Designing a minibinder against a molluscan GSKIP domain-containing protein

The target is a GSKIP domain-containing protein from Mollusca.

Target sequence: MNIDEDSRDATESCQPLKIEANEAVKEVAFAVKSVEISSKIPPKEDEVFLNLCTLEGETYCVELSLQGFRIVGSEYDTIDQNINCRHFETIYSLLDSVSPNYRQTFGDALMKKLSMLEGDGGDEPMSQD

Starting binder sequence: PSFYELFIELTKILNELVAAIEVSKKLSKKEKEELLMRILMIYMMVKAEPTVEVAEEGLRMAREMREENKDVIEEGKRIYRERRRGLPQ

In silico complex, binder last:
């Protein structure tokens, strides 16, 4: 937008986080039963919440903040003050910590990333090793 | 350690590497592709023969790769932090 400054940089502080959350939802859809941004937890300036159901059927409410991704609830749309989970840099690392079936699909996800890179400017087939 | 414990540690390291490689500004597109292919090969080797011995070798390879790419990993941590704060990169 050429109104430049679109001064929203100063207002909706969640814009970078909301962008990151949307990217995370798209990237891990193959590796979970469902994932989407919570529509019930009120948006805040520095937090975005995701509802995640792993391939095992386990549900989580995940907070994305300046410090990364963190499980905050064991049910959708729920913040449980008794949960003390650490922050992860990526949704992949979070899934790796809680989803054995994600660990089994890691290779498929990586092959997809590689095929996107090659299709973009490369041309080299993914040889086996 | 059991195969299961080794596999958990292995995938943890591989995910850390993938995250850093994806956002790296130091790596060319071809360098990213090569590194991601190496990660895939380590993972597939262990998955194809899920024994303690193969998992130990996979983990050794992953740790070596993490050491070889320490600066890419530190760059990645900084980039993720800065993006979340809205800082230009």
């Amino acid at each position: 937008m050429n109104i430049d400054e679109d001064s929203r940089d100063a207002t909706e502080s969640c814009q970078p986080l909301k962008i990151e959350a949307n990217e995370a939802v798209k990237e891990v859809a193959f590796a979970v039963k469902s994932v989407e941004i919570s529509s019930k937890i009120p948006p805040k300036e520095d937090e975005v919440f995701l509802n995640l159901c792993t391939l095992e059927g386990e549900t989580y409410c995940v907070e994305l903040s300046l410090q990364g991704f963190r499980i905050v609830g064991s049910e959708y749309d729920t913040i449980d003050q008794n949960i003390n989970c650490r922050h992860f840099e990526t949704i992949y690392s979070l899934l790796d910590s809680v989803s054995p079936n994600y660990r089994q699909t890691f290779g498929d996800a990586l092959m997809k990333k590689l095929s996107m890179l090659e299709g973009d400017g490369g041309d080299e087939p993914m040889s086996q090793d | 350690p059991s195969f299961y414990e080794l596999f958990i540690e292995l995938t943890k390291i591989l995910n850390e590497l993938v995250a850093a490689i994806e956002v790296s500004k130091k790596l060319s597109k071809k360098e990213k592709e090569e590194l991601l292919m190496r990660i895939l090969m380590i993972y597939m080797m262990v998955k194809a023969e899920p024994t303690v011995e193969v998992a130990e070798e996979g983990l050794r390879m992953a740790r070596e790769m993490r050491e070889e790419n320490k600066d890419v990993i530190e760059e990645g941590k900084r980039i993720y932090r800065e993006r979340r704060r809205g800082l230009p990169q």

All structures and binding effects described here are computed predictions, and none has been measured.

The first mutant carries Ile39→Arg in helix 2, which is predicted to make the binder far less sticky toward the target. In the starting design, our baseline, Ile39 rests against the target's Phe106 and Leu110. With arginine there, the model cannot place the binder reliably. The likely reason is that a charged group is costly to bury against hydrophobic side chains.

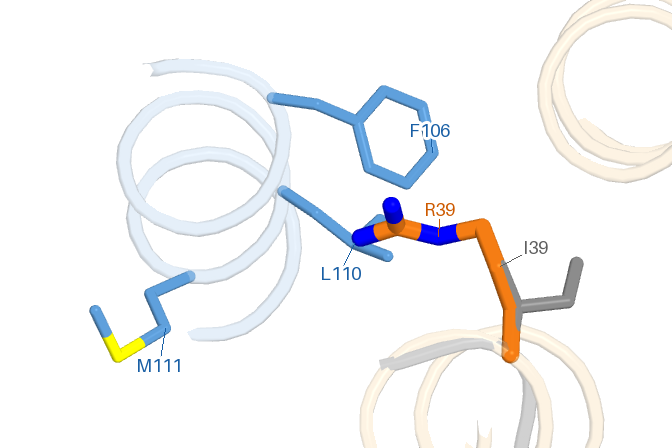
Ile39→Arg laid onto the earlier design's pose near target Phe106, Leu110 and Met111, with the old side chain gray, the new one orange and target residues blue. The close-ups each come from a single predicted structure, whose polar contacts are dashed; a bond that most other predictions lack is treated as absent in the text.

With Lys29→Asp and Tyr43→Val, both in helix 2, predicted binding is severely impaired. Lys29 hydrogen-bonds to the backbone of target Leu117, whereas the shorter aspartate finds no lasting partner. Tyr43 lies against target Phe106 and Gly107 and hydrogen-bonds to the backbone of Arg103 and Gln104. Valine keeps the nonpolar contacts but has no hydroxyl for the bonds. Binder Arg84 also loses its salt bridge to target Glu20. Either replacement could be responsible.

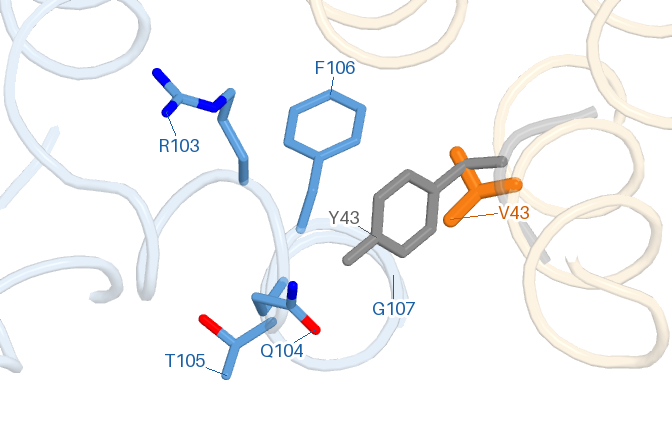
Tyr43→Val beside target Arg103, Gln104, Phe106 and Gly107.

The Glu16→Phe mutant is compared with the baseline, and its modelled binding is judged much worse. Glu16, in helix 1, has no steady partner on the target, yet the mutant yields no dependable complex. The contacts do not explain this, so a residue without partners is not necessarily free to change.

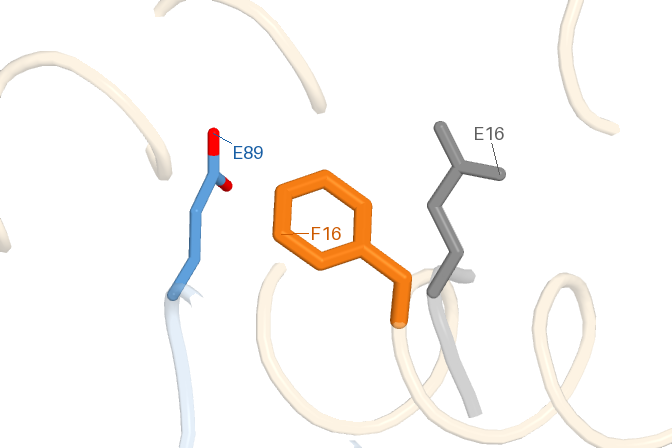
Glu16→Phe with target Glu89.

Given Tyr4→Glu, Glu33→Ala and Arg38→Lys, the model expects improved binding. In helix 1, Tyr4 only grazes target Pro100 and Arg103, and glutamate makes no steady contact. In helix 2, Glu33 leans on target Leu117, while alanine just brushes Leu114, Leu117 and Glu118. Position 38 has no lasting partner before or after, and binder Thr11 gains contact with target Arg103. Removing an acid near leucines and another acid may help, but no single replacement can be credited. All three enter the baseline.

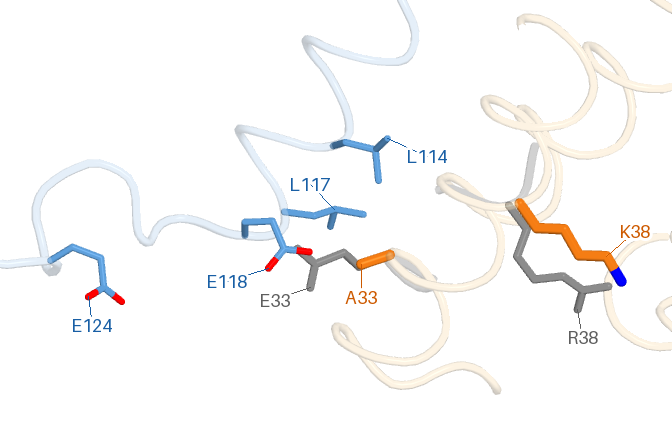
Glu33→Ala and Arg38→Lys with target Leu114, Leu117, Glu118 and Glu124.

Ala19→Arg, in helix 1, is predicted to be strongly affinity-lowering. Alanine scarcely reaches target Thr90. Arginine lies against Thr90 and Tyr92 and forms a salt bridge with target Glu20, but binder Asn15 loses its hydrogen bond to target Asp96. The long side chain probably nudges the helix out of position, at a cost the new salt bridge cannot repay.

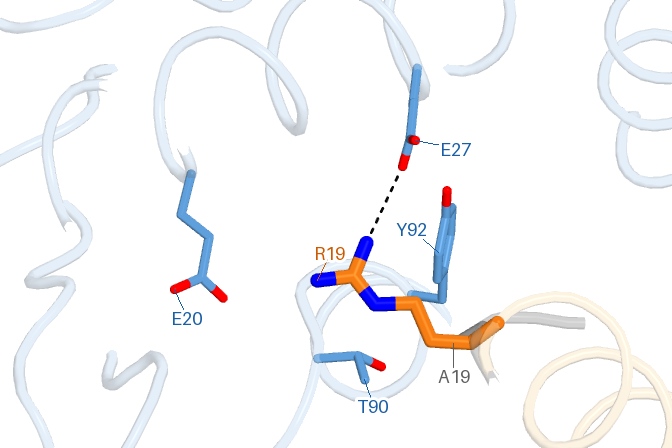
Ala19→Arg among target Glu20, Glu27, Thr90 and Tyr92.

Should Thr11→Val and Asn15→His be adopted, the target is expected to be held far more weakly. Both original residues hydrogen-bond to target Asp96 from helix 1. Valine still touches Asp96 and Arg103 but cannot make that bond. Histidine keeps its bond and spreads against target Tyr92, Tyr102 and Phe106. Meanwhile, binder Tyr43 and Lys47 lose their bonds to the backbone of target Gln104, suggesting that the disturbance reaches helix 2.

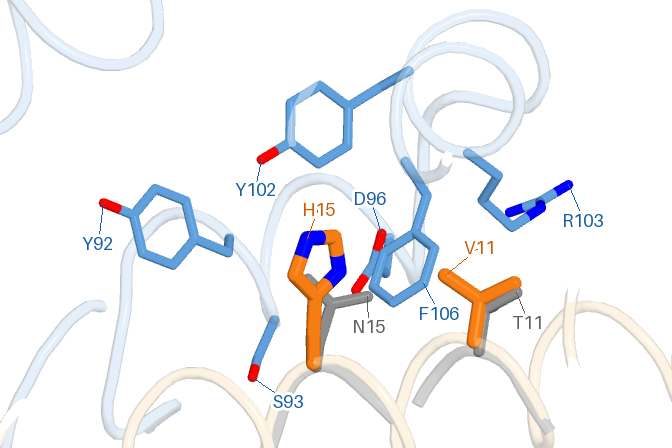
Asn15→His and Thr11→Val near target Tyr92, Asp96, Tyr102, Arg103 and Phe106.

Together, Glu16→Arg and Tyr43→Arg make the binder much less sticky toward the target in the prediction. Glu16 only skims target Ser93, whereas Tyr43 provides ring contact with Phe106 and Gly107 as well as backbone hydrogen bonds. No trustworthy arrangement emerges for the mutant. A flexible, charged arginine is plausibly a poor substitute for that ring, but position 16 has already proved sensitive, so the blame cannot be assigned.

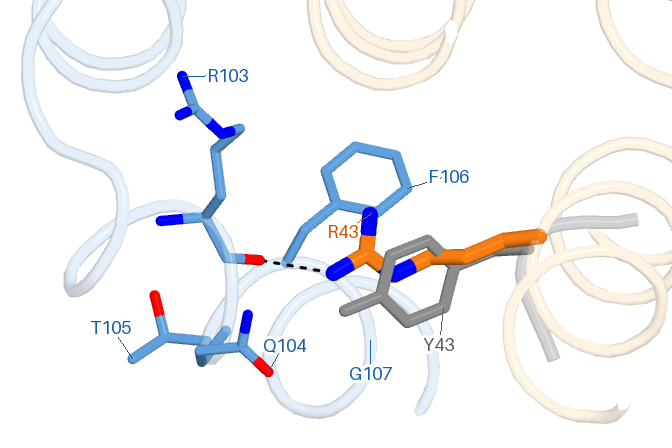
Tyr43→Arg beside target Arg103, Gln104, Phe106 and Gly107.

Predicted binding under Leu36→Met is essentially preserved. Both side chains reach from helix 2 to target Leu110 and Leu114. Methionine is hydrophobic and similar in size to leucine, so it can apparently cover the same patch. With no clear gain, the baseline keeps leucine.

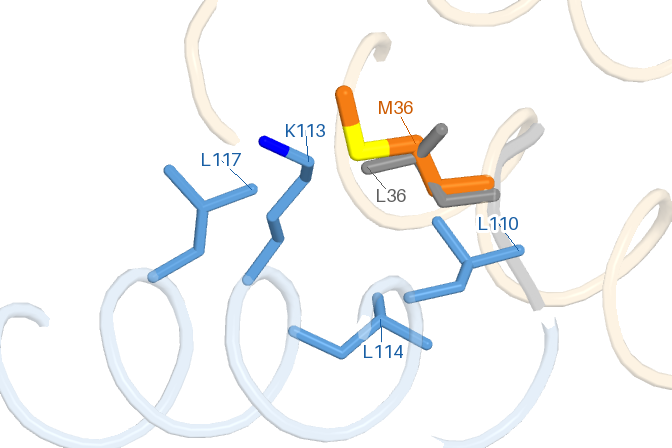
Leu36→Met facing target Leu110, Lys113, Leu114 and Leu117.

Set against the baseline, the mutant with Thr11→Tyr and Arg85→Asn is predicted to bind far worse. Thr11 bonds to target Asp96 and touches Arg103, while Arg85, in helix 4, rests on target Leu66. The model finds no convincing way to dock this mutant. Tyrosine retains a hydroxyl but carries it much farther from the backbone, probably too far for this site. Losing the Arg85 contact may also matter.

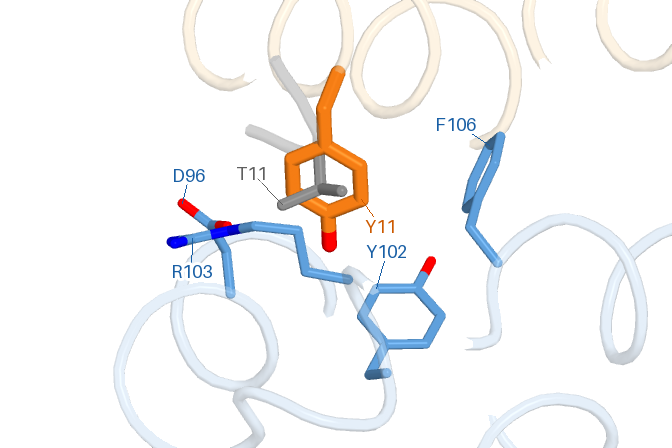
Thr11→Tyr near target Asp96, Tyr102, Arg103 and Phe106.

For Thr11→Ile, Tyr43→Thr and Arg84→Lys, the model expects greatly diminished binding. The binding arrangement becomes uncertain, so we can reason only from the old contacts. Isoleucine cannot hydrogen-bond to target Asp96, and threonine lacks the reach of Tyr43. Arg84, in helix 4, forms salt bridges with target Glu20 and Glu89, bonds to the Glu89 backbone and lies against Leu17 and Leu66. Lysine keeps the charge but lacks arginine's broad hydrogen-bonding tip. Any of these changes could contribute.

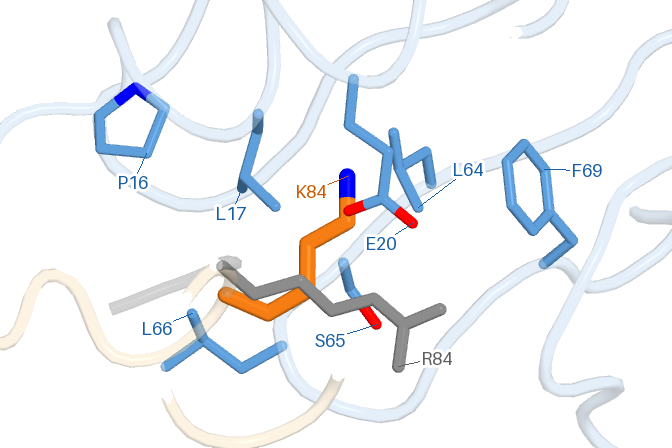
Arg84→Lys laid onto the earlier design's pose near target Leu17, Glu20 and Leu66.

The pair Ile8→Trp and Leu40→Phe is classed as affinity-lowering by the model. Ile8, in helix 1, touches target Arg103, and tryptophan adds contact with Ser97 and hydrogen bonds to Asp96. In helix 2, phenylalanine meets the same target residues as Leu40, namely Gly107, Leu110 and Met111. Binder Asn15, however, loses some of its close contact with Asp96. The larger rings may crowd the interface, and more contacts need not mean a better fit.

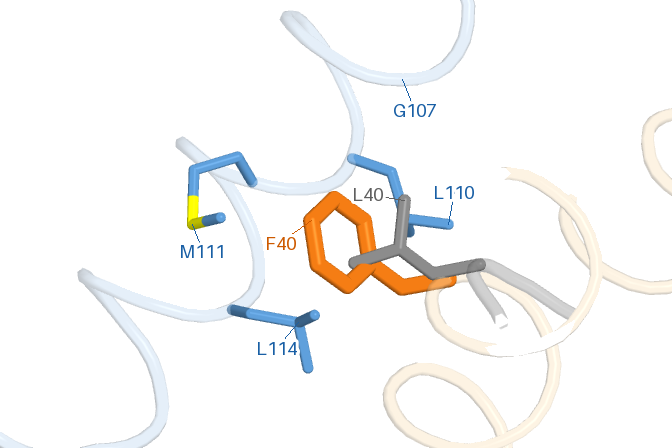
Leu40→Phe against target Gly107, Leu110, Met111 and Leu114.

With Ile8→Met and Ile39→Leu in place, the target should be held about equally tightly, according to the model. Methionine preserves the contact with target Arg103. Leu39 loses touch with target Phe106 and only just reaches Leu110. Taken with the arginine mutant, this suggests that hydrophobic character matters more than exact shape at position 39. Neither replacement is kept.

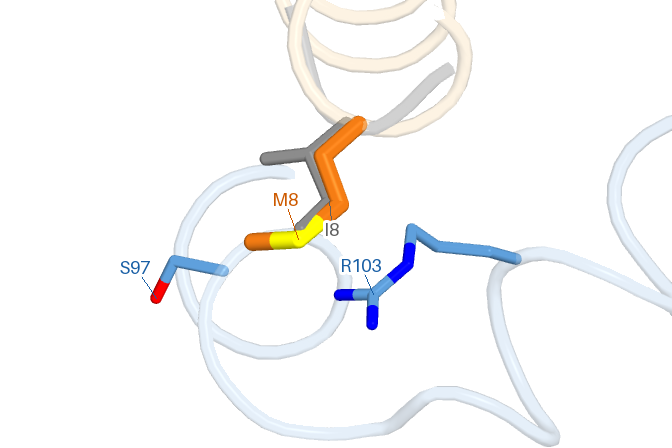
Ile8→Met near target Ser97 and Arg103.

Combining Asn15→Gln, Val18→Ala and Leu40→Ile leaves the binder less sticky toward the target in the model. The longer glutamine bonds to target Tyr102 instead of Asp96. Alanine gives up the contacts that Val18 makes from helix 1 with target Phe106 and Lys113, and isoleucine no longer meets Gly107. Binder Leu36 and Ile39 also lose contact with target Leu110 and Phe106, respectively. The hydrophobic center seems to loosen, though the individual effects cannot be separated.

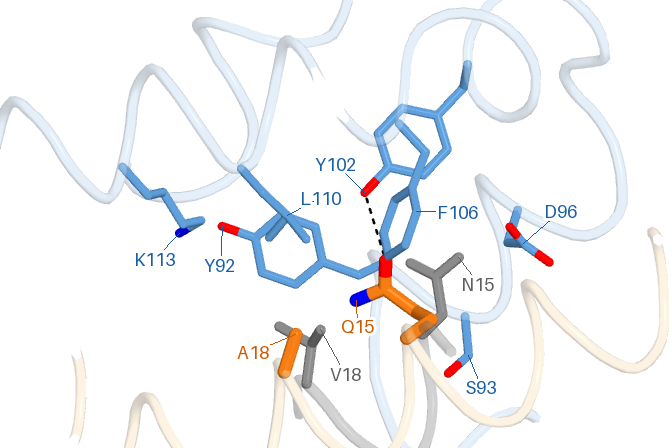
Asn15→Gln and Val18→Ala near target Tyr92, Asp96, Tyr102, Phe106 and Lys113.

Under Glu22→Ala, Lys32→Arg and Leu40→Phe, computed binding is impaired. Glu22, in helix 1, forms a salt bridge with target Lys113 and a hydrogen bond with Tyr92. Alanine loses both, although it also removes a possible repulsion from target Glu27. In helix 2, Arg32 meets target Leu117 more fully than lysine does and Phe40 extends to Leu114, but binder Leu36 loses Leu110. The missing polar contacts and the bulkier ring are both plausible causes.

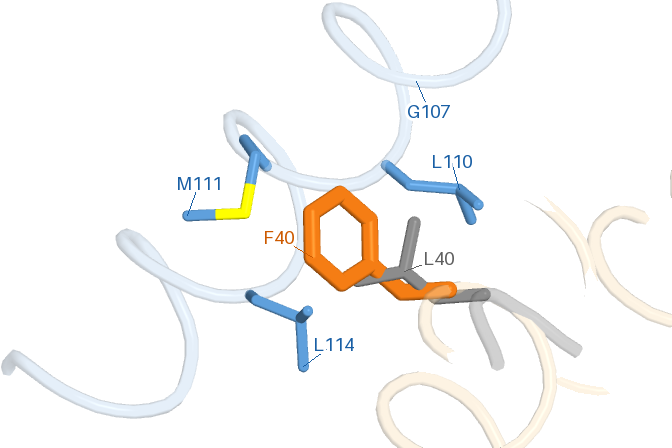
Leu40→Phe with target Gly107, Leu110, Met111 and Leu114.

The mutant carrying Glu4→Asp, Tyr43→Trp and Lys77→Ala is judged worse than the baseline in predicted binding. Neither acid at position 4 has a steady partner, and position 77, in helix 4, only grazes target Glu89 either way. Tryptophan retains contact with target Phe106 and Gly107 and the bond to the Arg103 backbone, but loses the bond to Gln104. That loss is the most visible suspect, although it is not tested alone.

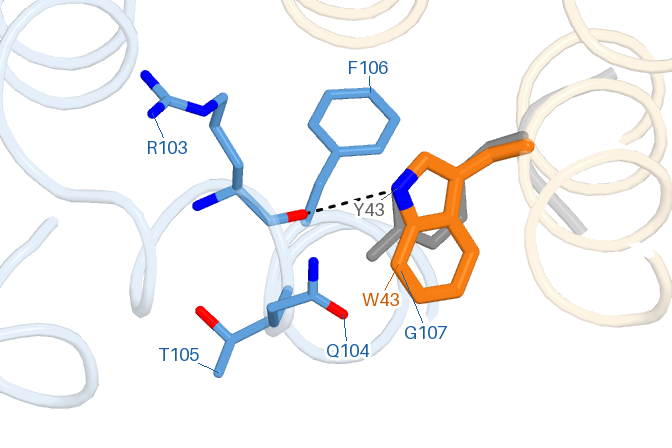
Tyr43→Trp beside target Arg103, Gln104, Phe106 and Gly107.

Given Thr11→Val alone, the model expects sharply diminished binding. Valine is nearly the same shape as threonine, with a methyl in place of the hydroxyl. It touches target Asp96 and Phe106, but the hydrogen bond to Asp96 disappears, as does the one from binder Asn15. The target's carboxylate probably ends up covered without suitable partners. This replacement could by itself account for the earlier result with Asn15→His, leaving the histidine's effect unknown.

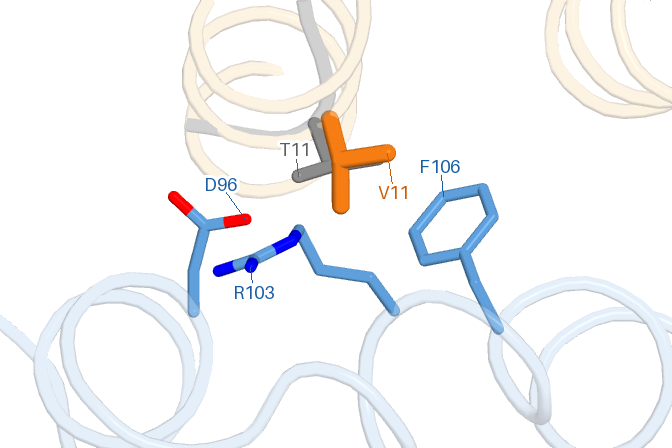
Thr11→Val near target Asp96, Arg103 and Phe106.

The combination of Glu4→Asn, Leu14→Ile and Leu36→Met is predicted to lower affinity. Position 4 still has no lasting partner. Isoleucine keeps the contact that Leu14 makes from helix 1 with target Phe106, and Met36 adds Leu117, but binder Ile39 loses Phe106. Since Leu36→Met alone makes little difference, suspicion falls on the altered branching at position 14 or the lost charge at position 4.

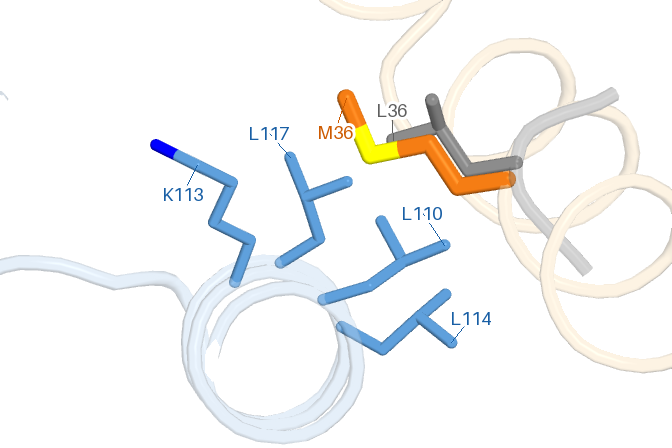
Leu36→Met with target Leu110, Lys113, Leu114 and Leu117.

Should Tyr80→Arg be adopted, the model expects the target to be held more tightly. Tyr80, in helix 4, rests on Thr90 in a target loop. Arginine only brushes Glu89, Thr90 and Tyr92, while binder Ala19 gains contact with target Tyr92. A positive charge may suit the neighborhood of target Glu20 and Glu89, or removing the ring may let helix 1 settle closer. Arg80 joins the baseline.

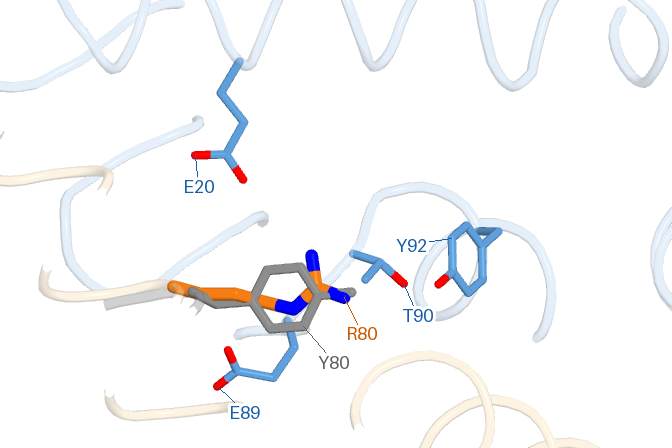
Tyr80→Arg near target Glu20, Glu89, Thr90 and Tyr92.

Val54→Thr and Lys70→Pro together are predicted to make the binder stickier toward the target. Neither position 54, in helix 3, nor position 70, in helix 4, has steady contact with the target before or after, so the contacts offer no explanation. An effect on the binder's own fold is possible, since proline restricts the backbone. Both replacements are kept.

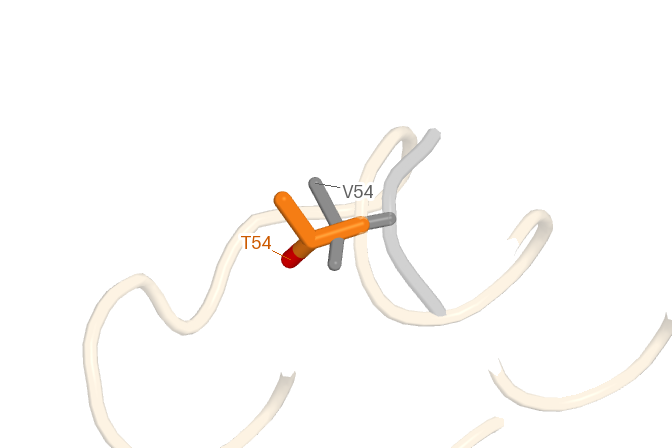
Val54→Thr, with no target residue close enough to be drawn.

The best design overall therefore carries Tyr4→Glu, Glu33→Ala, Arg38→Lys, Val54→Thr, Lys70→Pro and Tyr80→Arg. It is predicted to bind far better than the starting design, and its interface is modelled with confidence. In this complex, binder Glu4 and Arg81 form salt bridges with target Arg103 and Glu89, respectively.

Final binder sequence: PSFEELFIELTKILNELVAAIEVSKKLSKKEKAELLMKILMIYMMVKAEPTVETAEEGLRMAREMREENPDVIEEGKRIRRERRRGLPQ

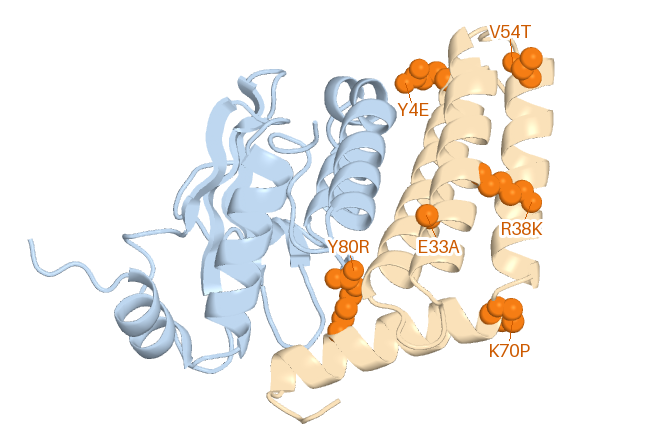
The whole final complex, with the target pale blue, the binder pale orange and side chains that differ from the start shown as orange spheres.

For this target, the predictions favor a hydrophobic center of medium-sized side chains. Binder Leu14, Val18, Leu36, Met37, Ile39 and Leu40 cover the helical surface formed by target Phe106, Gly107, Leu110, Met111 and Leu114. Methionine at 36 and leucine at 39 appear tolerable, but arginine at 39 is strongly disfavored, and neither mutant with phenylalanine at 40 matches its baseline.

Around that center, the predictions favor precisely placed polar groups. The clearest need is a small hydrogen-bond donor, threonine, at binder position 11, which joins Asn15 in bonding to target Asp96. Tyr43 reaches the backbone of target Arg103 and Gln104, Glu22 pairs with target Lys113, and Arg84 engages target Glu20 and Glu89. Keeping Asn15, Glu22, Tyr43 and Arg84 looks prudent, though each is replaced only in combination with other changes.

Finally, the predictions favor keeping binder position 19 small and position 16 as glutamate, with arginine preferred to tyrosine at 80. The modelled gains come from the rim of the interface or beyond it. What to avoid is burying charge in the hydrophobic center, or adding bulk and new contacts at the expense of the hydrogen bonds to target Asp96.